# Reasoning through mutations in a minibinder for YxlF

The target is the putative ABC transporter ATP-binding protein YxlF, from the Terrabacteria group.

Target sequence: MHDSLVLDRVTRHYKQVRALDALSMTVGGGELFGFVGGNGAGKTTAMRIVLGVLAADSGTVYWRGRPLDLAARRRIGYMPEERGLYPKMGAREQLVHFARLHGVDPAGARRRADHWLERFGLADRARDEVANLSLGNQQRVQLAAALVHDPVLLVLDEPFSGLDPAAVDEMSAVLRERAAEGAPVLFSSHHLELVERLCDRIGIIKEGALVAEGTVEELRSGGPRRYAVRVEPGEAQGNWVERVPGARAVGDDQGAVIVELPGGTDDQDLLRAALAAGPVRSFTPHLPRLAELYRETVEPVRGGSAADTADAAPAAERSAV

Starting binder sequence: MMTREEIEKAAWRLADKLEAAGDKENLDELYQIFLLLRAAGDGEESMDEVRRHIRKLIEKVEG

Predicted starting complex, target first:
């Protein structure tokens, strides 16, 4: 039985800026869901509304089919990008304190704090003030603080930012364990390669709206079918792609022609045409990486003025409509 | 206007007091204040919400 977090047409304005524009999304129980977008796209605003720090102008957040309330928020494990812990308190003391605030008895609170510190290799730094830890160790303590009360839903804002690959692997393994126990896990990231590797499903947010959602495979397969084909034609072998009706050569990748097929076309027709043109050295589906999809969806290629306007836009207002 | 540091100091002071008194109801309320503070970031509207909650709790516990 999986629990679900649902945002239903959640809208929020800051003066003339629509920070969220009818945002709808579902994070299923047991699911690692990557929430992807640039700075200012609405990720943190959405998370703050889920946590109840910020009120939506309209729309509703549901947990287990009911509007999210204070009791449910108490059972959320939250990791903010910054300022998540008291910097002058020792790591262990702080973890024990948060466990106690969630009603864990004193002995249980100490066991849970020690467990998470040991899990992250921080037992010998348990008395260190959080501010004196490395960034990576601060992130580990922040995740531990989100987990110490055994939450049923995780909301993590940029949890992997600034971490080396070993730390990412360690923390992602912990998140997968919680997901395996049925918890929905929502985390934000701007590192698309990481999200592609770690997440079951992702949502791409732009200017407050969800512009794509699905599994990595669904999103990468949603566009036209493309194949990377390497053929070594002889002099008599012309533009062989033209022999497949409706097929187009749309690019080149290190000697492979990237061929786009029309809907319904059998890829075996393409293979046969390639074989007729010469020895086929490779014939593989060409699926765009999430970074390519993100650029095509969120950051389309600007005209020749991109170099002239490389500076970040200064205004907080992004829409004149 | 309470700064983030002042709010944090007051919240931990309340935590010590409420734990010593065994006041579970107000400890639950204080947890929500910590959650709101952790989630507020640099947003002034969010911090105003935190300020409102902690002032109410201070009055309830120390007033």
């Amino acid at each position: 039985m999986h629990d679900s977090l649902v945002l239903d047409r959640v809208t929020r304005h800051y003066k003339q800026v629509r920070a969220l524009d009818a945002l709808s999304m579902t994070v299923g129980g047991g699911e690692l869901f990557g929430f992807v977008g640039g700075n200012g796209a609405g990720k943190t605003t959405a998370m703050r509304i889920v946590l109840g720090v910020l009120a939506a102008d309209s729309g509703t957040v549901y947990w287990r089919g009911r509007p999210l309330d204070l009791a449910a928020r108490r059972r959320i494990g939250y990791m903010p990008e910054e300022r998540g812990l008291y910097p002058k308190m020792g790591a262990r003391e702080q973890l024990v304190h948060f466990a106690r605030l969630h009603g864990v008895d004193p002995a249980g609170a100490r066991r849970r704090a020690d467990h998470w510190l040991e899990r992250f290799g921080l037992a010998d730094r348990a008395r260190d003030e959080v501010a004196n830890l490395s960034l990576g160790n601060q992130q580990r303590v922040q995740l531990a603080a989100a987990l110490v009360h055994d939450p049923v839903l995780l909301v993590l804002d940029e949890p992997f930012s600034g971490l080396d690959p070993a730390a990412v692997d360690e923390m992602s393994a912990v998140l997968r364990e919680r997901a395996a126990e049925g918890a929905p896990v929502l985390f934000s990231s701007h590192h698309l390669e990481l999200v592609e590797r770690l997440c079951d499903r992702i949502g791409i947010i732009k200017e407050g709206a969800l512009v794509a959602e699905g599994t990595v495979e669904e999103l990468r397969s949603g566009g036209p079918r493309r194949y990377a084909v390497r053929v070594e034609p002889g002099e008599a072998q012309g533009n062989w792609v033209e022999r497949v009706p409706g097929a187009r050569a749309v690019g080149d990748d290190q000697g492979a022609v990237i061929v786009e097929l029309p809907g319904g076309t059998d890829d075996q027709d393409l293979l046969r045409a390639a074989l007729a043109a010469g020895p086929v050295r490779s014939f593989t589906p060409h699926l765009p990486r999430l970074a390519e999809l993100y650029r095509e969806t969120v950051e389309p290629v600007r005209g020749g003025s991109a170099a002239d306007t490389a500076d970040a836009a200064p205004a907080a207002e992004r829409s004149a409509v | 206007m309470m700064t983030r540091e002042e709010i944090e100091k007051a919240a931990w002071r309340l935590a010590d007091k409420l734990e010593a008194a065994g006041d579970k109801e107000n400890l639950d309320e204080l947890y929500q204040i910590f959650l709101l503070l952790r989630a507020a970031g640099d947003g002034e509207e969010s911090m105003d919400e935190v300020r409102r909650h902690i002032r109410k709790l201070i009055e309830k516990v120390e007033g």

All structures and outcomes here are computed predictions, with nothing measured in a lab.

## Trial 1: Tyr31Ser

Problem: Tyr31, on binder helix 2, lies against target Arg74, Leu101 and His102 and hydrogen-bonds to the histidine. How does serine compare?

Solution: Predicted affinity hardly changes, so the starting design remains the parent sequence, the basis for further mutations. Ser31 keeps only the Leu101 contact, while binder Ser46 settles against target Val53, perhaps compensating.

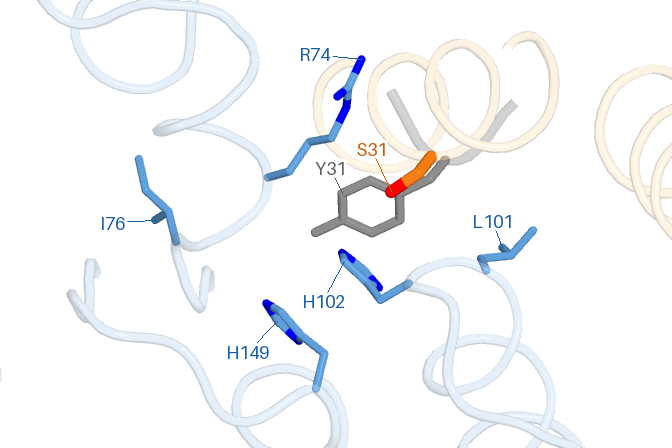
Tyr31Ser, with the old side chain in gray, the new one in orange, and target residues including Arg74, Leu101 and His102 in blue. Here and below, any dashes link polar atoms that lie close in one sampled model; the text follows the consensus of the predictions, so the two can differ.

## Trial 2: Arg38Gln

Problem: Arg38, on binder helix 2, contacts target Tyr78, Gly84 and Phe98 and hydrogen-bonds to the backbone of Tyr78 and Gly84. What does glutamine do here?

Solution: The mutation is computed to be roughly neutral and is not kept. Gln38 still touches Tyr78 and bonds to the Gly84 backbone, suggesting that a positive charge is dispensable.

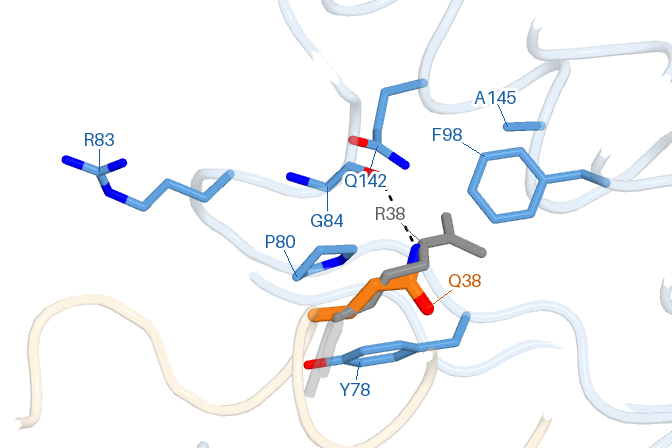
Arg38Gln beside target Tyr78, Gly84 and Phe98.

## Trial 3: Ser46Trp

Problem: Ser46, on binder helix 3, only grazes target Val53 and Leu54. What happens with tryptophan?

Solution: It is expected to hurt and is dropped. The binder can no longer be placed reliably on the target, so its contacts are unknown. The large ring may lack room.

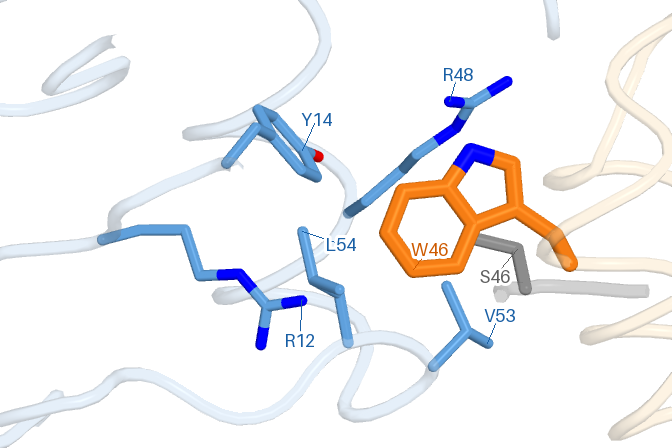
Ser46Trp near target Val53 and Leu54.

## Trial 4: Tyr31Phe

Problem: Binder Tyr31 touches target Arg74, Leu101 and His102, with a hydrogen bond to His102. What follows from removing its hydroxyl?

Solution: Predicted affinity increases, and Tyr31Phe enters the parent sequence. The binder shifts, and Phe31 reaches target Leu70 and Arg73 as well as its earlier neighbors. Elsewhere, packing is lost between binder Leu35 and target Tyr78, and between binder Arg38 and target Gly84. The plain ring probably nests better among the leucines and the nonpolar stems of the arginines.

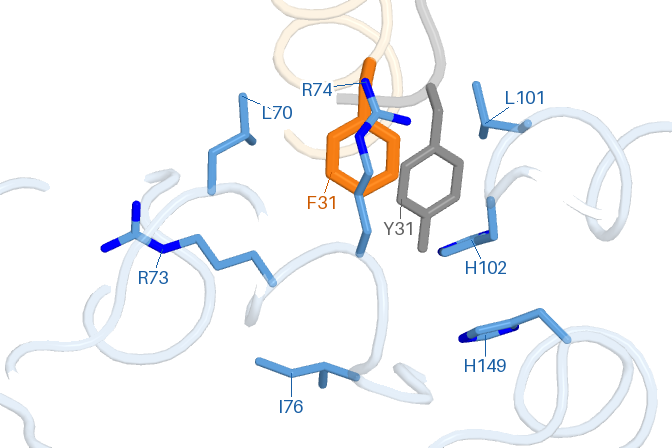
Tyr31Phe among target Leu70, Arg73, Arg74, Leu101 and His102.

## Trial 5: Arg4Asp

Problem: Arg4, on binder helix 1, rests against target Arg83, which is also positive. What does reversing the binder's charge do?

Solution: The reversal is predicted to weaken binding, so Arg4 stays. Asp4 makes no lasting target contact. It may be too short to pair with Arg83, whereas the long arginine can lie alongside it.

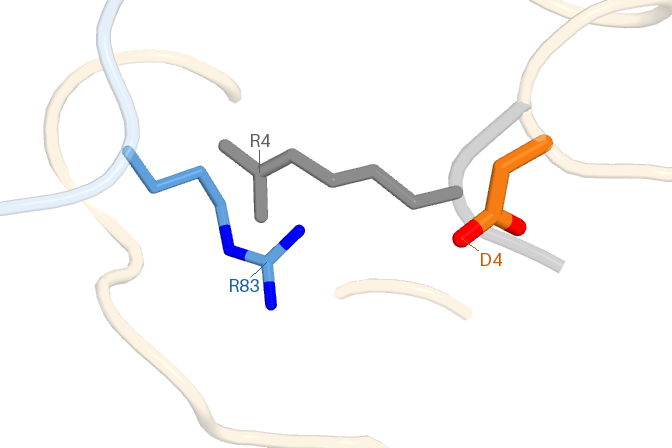
Arg4Asp with target Arg83.

## Trial 6: Arg38Phe

Problem: Binder Arg38 now touches target Tyr78 and Phe98 and bonds to the backbone of Tyr78 and Gly84. How does phenylalanine fare?

Solution: This variant is inferior by the score and is set aside. Phe38 meets Gly84 and Phe98, and binder Phe31 loses target Leu101. The ring cannot make the backbone hydrogen bonds, a likely part of the cost.

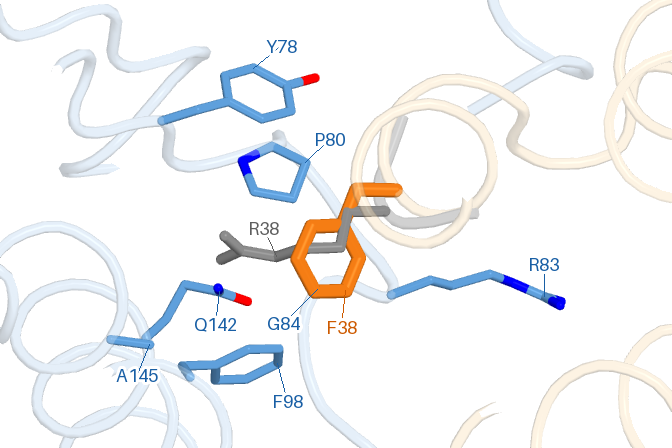
Arg38Phe next to target Tyr78, Gly84 and Phe98.

## Trial 7: Arg38Tyr

Problem: What if tyrosine, a ring with a hydroxyl, replaces binder Arg38 where it bonds to the target backbone at Tyr78 and Gly84?

Solution: Predicted affinity decreases sharply, and Arg38 remains. Tyr38 contacts target Tyr78, Gly84 and Phe98 and even bonds to the Gly84 backbone. These contacts do not explain the drop, though a rigid ring may fit poorly here.

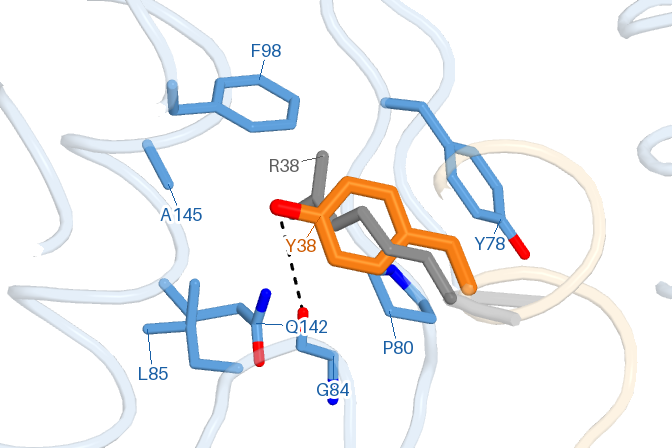
Arg38Tyr with target Tyr78, Gly84 and Phe98.

## Trial 8: Arg38Asn

Problem: Binder Arg38 spans target Tyr78, Gly84 and Phe98. What is the effect of a small, polar asparagine?

Solution: The mutation is computed to be strongly unfavorable and is discarded. Asn38 touches only Tyr78, without the backbone hydrogen bonds. Since the longer glutamine is tolerated, reach may matter.

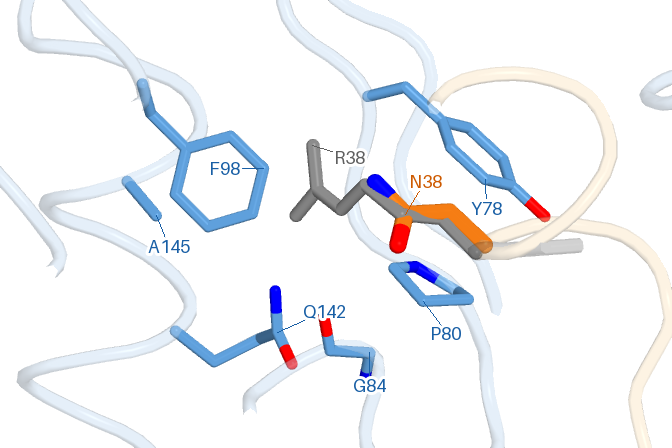
Arg38Asn near target Tyr78, Gly84 and Phe98.

## Trial 9: Trp12Val

Problem: In the parent sequence, Trp12 on binder helix 1 leans on target His97. How does the much smaller valine compare?

Solution: Valine is predicted to strengthen binding greatly and is carried forward. It touches target Met89 and His97. On binder helix 2, Phe34 gains target Phe98 and His102, and Leu35 gains target Leu51. Removing bulk plausibly lets both helices seat more closely.

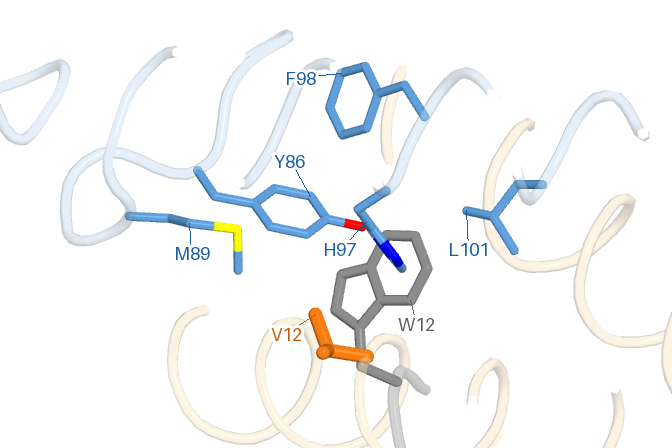
Trp12Val beside target Met89, His97 and Phe98.

## Trial 10: Phe31Trp

Problem: Binder Phe31 sits among target Leu70, Arg73, Arg74, Leu101 and His102. What does a larger ring do?

Solution: Tryptophan is expected to hurt badly, so Phe31 stays. Trp31 gains a hydrogen bond to His102 but loses Leu101, while binder Leu35 picks up target Val53. Serine, tyrosine and phenylalanine all keep Leu101, suggesting that tryptophan is too bulky to settle there.

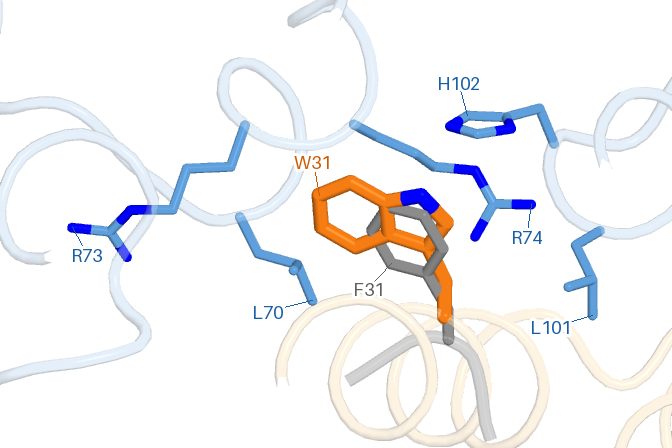
Phe31Trp among target Leu70, Arg73, Arg74, Leu101 and His102.

## Trial 11: Ala39Glu

Problem: Ala39, on binder helix 2, touches target Val53 and Tyr78, and its backbone hydrogen-bonds to target Arg48. What happens with glutamate?

Solution: Predicted affinity decreases, and alanine is retained. Glu39 forms a salt bridge with Arg48 and a hydrogen bond with Tyr78, and the backbone of binder Leu27 bonds to target Arg74. However, binder Arg38 stops packing against target Tyr78 and Phe98, and binder Arg4 leaves target Arg83. Those losses may outweigh the polar gains.

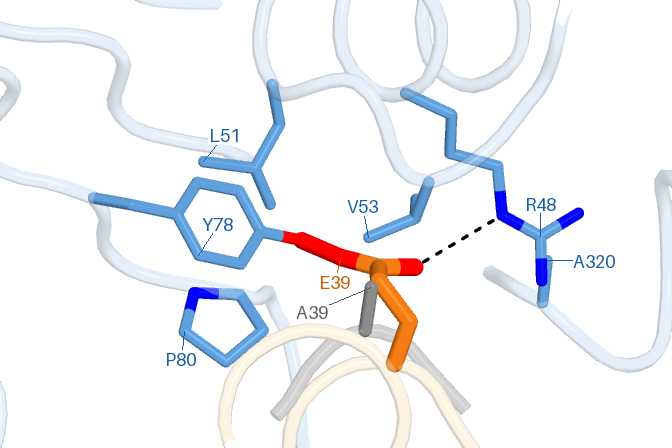
Ala39Glu with target Arg48, Val53 and Tyr78.

## Trial 12: Arg38Gln

Problem: Binder Arg38 now hydrogen-bonds to target Gln142, in addition to its contacts with Tyr78, Gly84 and Phe98. How does glutamine fare in this parent sequence?

Solution: The two are about level by the score, and Arg38 stays. Gln38 keeps only its packing against Tyr78, a contact that binder Ala39 loses. Asparagine has the same lone partner yet fares far worse, so contacts alone do not explain this tolerance.

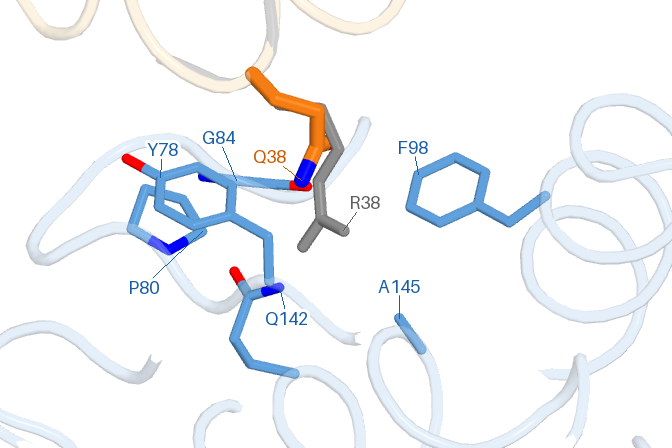
Arg38Gln near target Tyr78, Gly84, Phe98 and Gln142.

## Trial 13: Glu45Ser

Problem: Glu45, on binder helix 3, just brushes target Tyr14. What does serine change?

Solution: Predicted binding is much the same, and the mutation is not adopted. Ser45 has no stable target contact, so this position probably contributes little in the current arrangement.

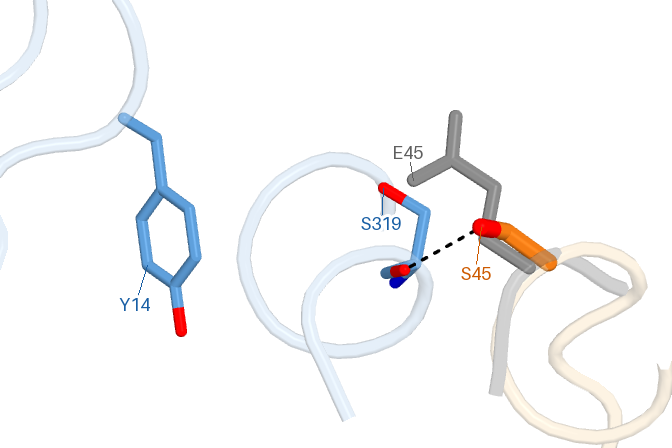
Glu45Ser near target Tyr14.

## Trial 14: Ala11Ile

Problem: Ala11, on binder helix 1, makes glancing contact with target Tyr86 and His97. What is the effect of isoleucine?

Solution: It is expected to help and joins the parent sequence. Ile11 also approaches target Leu101, but all its contacts remain light and do not clearly explain the gain. It may fill a little nonpolar space.

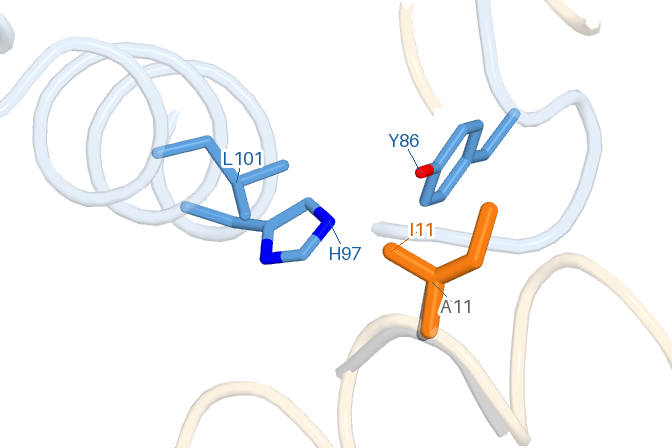
Ala11Ile beside target Tyr86, His97 and Leu101.

## Trial 15: Phe34Tyr

Problem: Phe34, on binder helix 2, lies against target Phe98, Leu101 and His102. What does adding a hydroxyl do?

Solution: The effect is computed to be about neutral, leaving the parent sequence unchanged. Tyr34 keeps those neighbors and hydrogen-bonds to His102, while binder Arg38 loses Phe98. The gain and loss may cancel.

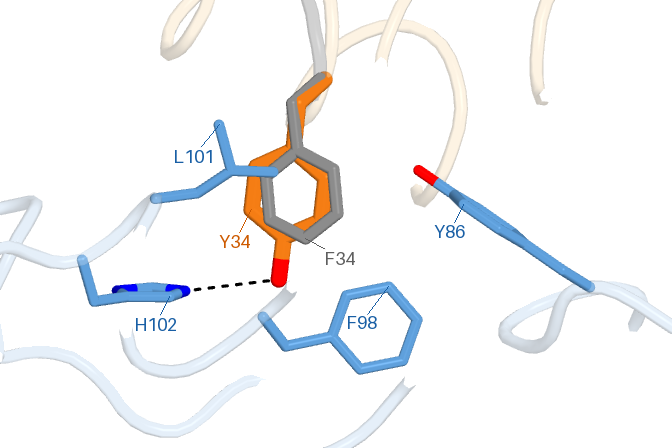
Phe34Tyr with target Phe98, Leu101 and His102.

## The best design and what the target wants

The best design of the series carries Tyr31Phe, Trp12Val and Ala11Ile, and is predicted to bind far more strongly than the start, with a confidently modelled interface.

Final binder sequence: MMTREEIEKAIVRLADKLEAAGDKENLDELFQIFLLLRAAGDGEESMDEVRRHIRKLIEKVEG

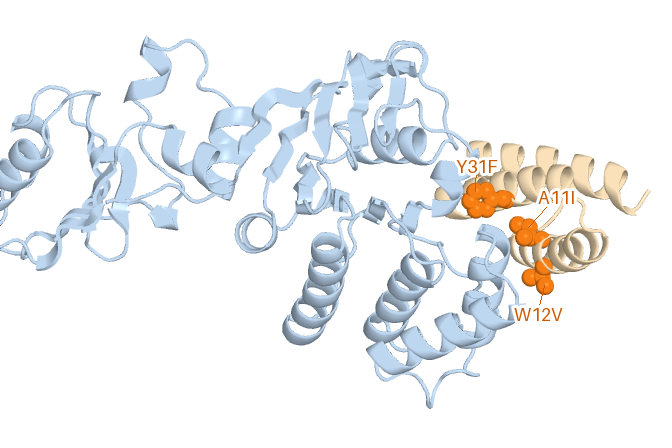
The final complex, with the target in pale blue, the binder in pale orange and the side chains that differ from the start as orange spheres.

The predictions favor a largely nonpolar face on binder helix 2. Phenylalanine is the best residue tried at position 31, between target Leu70 and Leu101, while position 34 accepts phenylalanine or tyrosine. Position 38 favors a long, flexible, polar side chain, arginine or glutamine, beside target Tyr78, and position 39 prefers alanine to glutamate. On binder helix 1, the preferences are isoleucine at 11, compact valine at 12, and arginine over aspartate at 4.

Binder Leu35 and Leu36 cover target Leu51 and Val53, and binder Glu5, Glu19, Asp28 and Asp42 form modelled salt bridges with target Lys88, Arg100, Arg74 and Arg83, respectively, although no trial varies these positions.

The predictions argue against tryptophan at binder positions 12, 31 and 46, and against phenylalanine, tyrosine or asparagine at 38. They also give no net reward here to new hydrogen bonds or salt bridges that come at the expense of existing packing.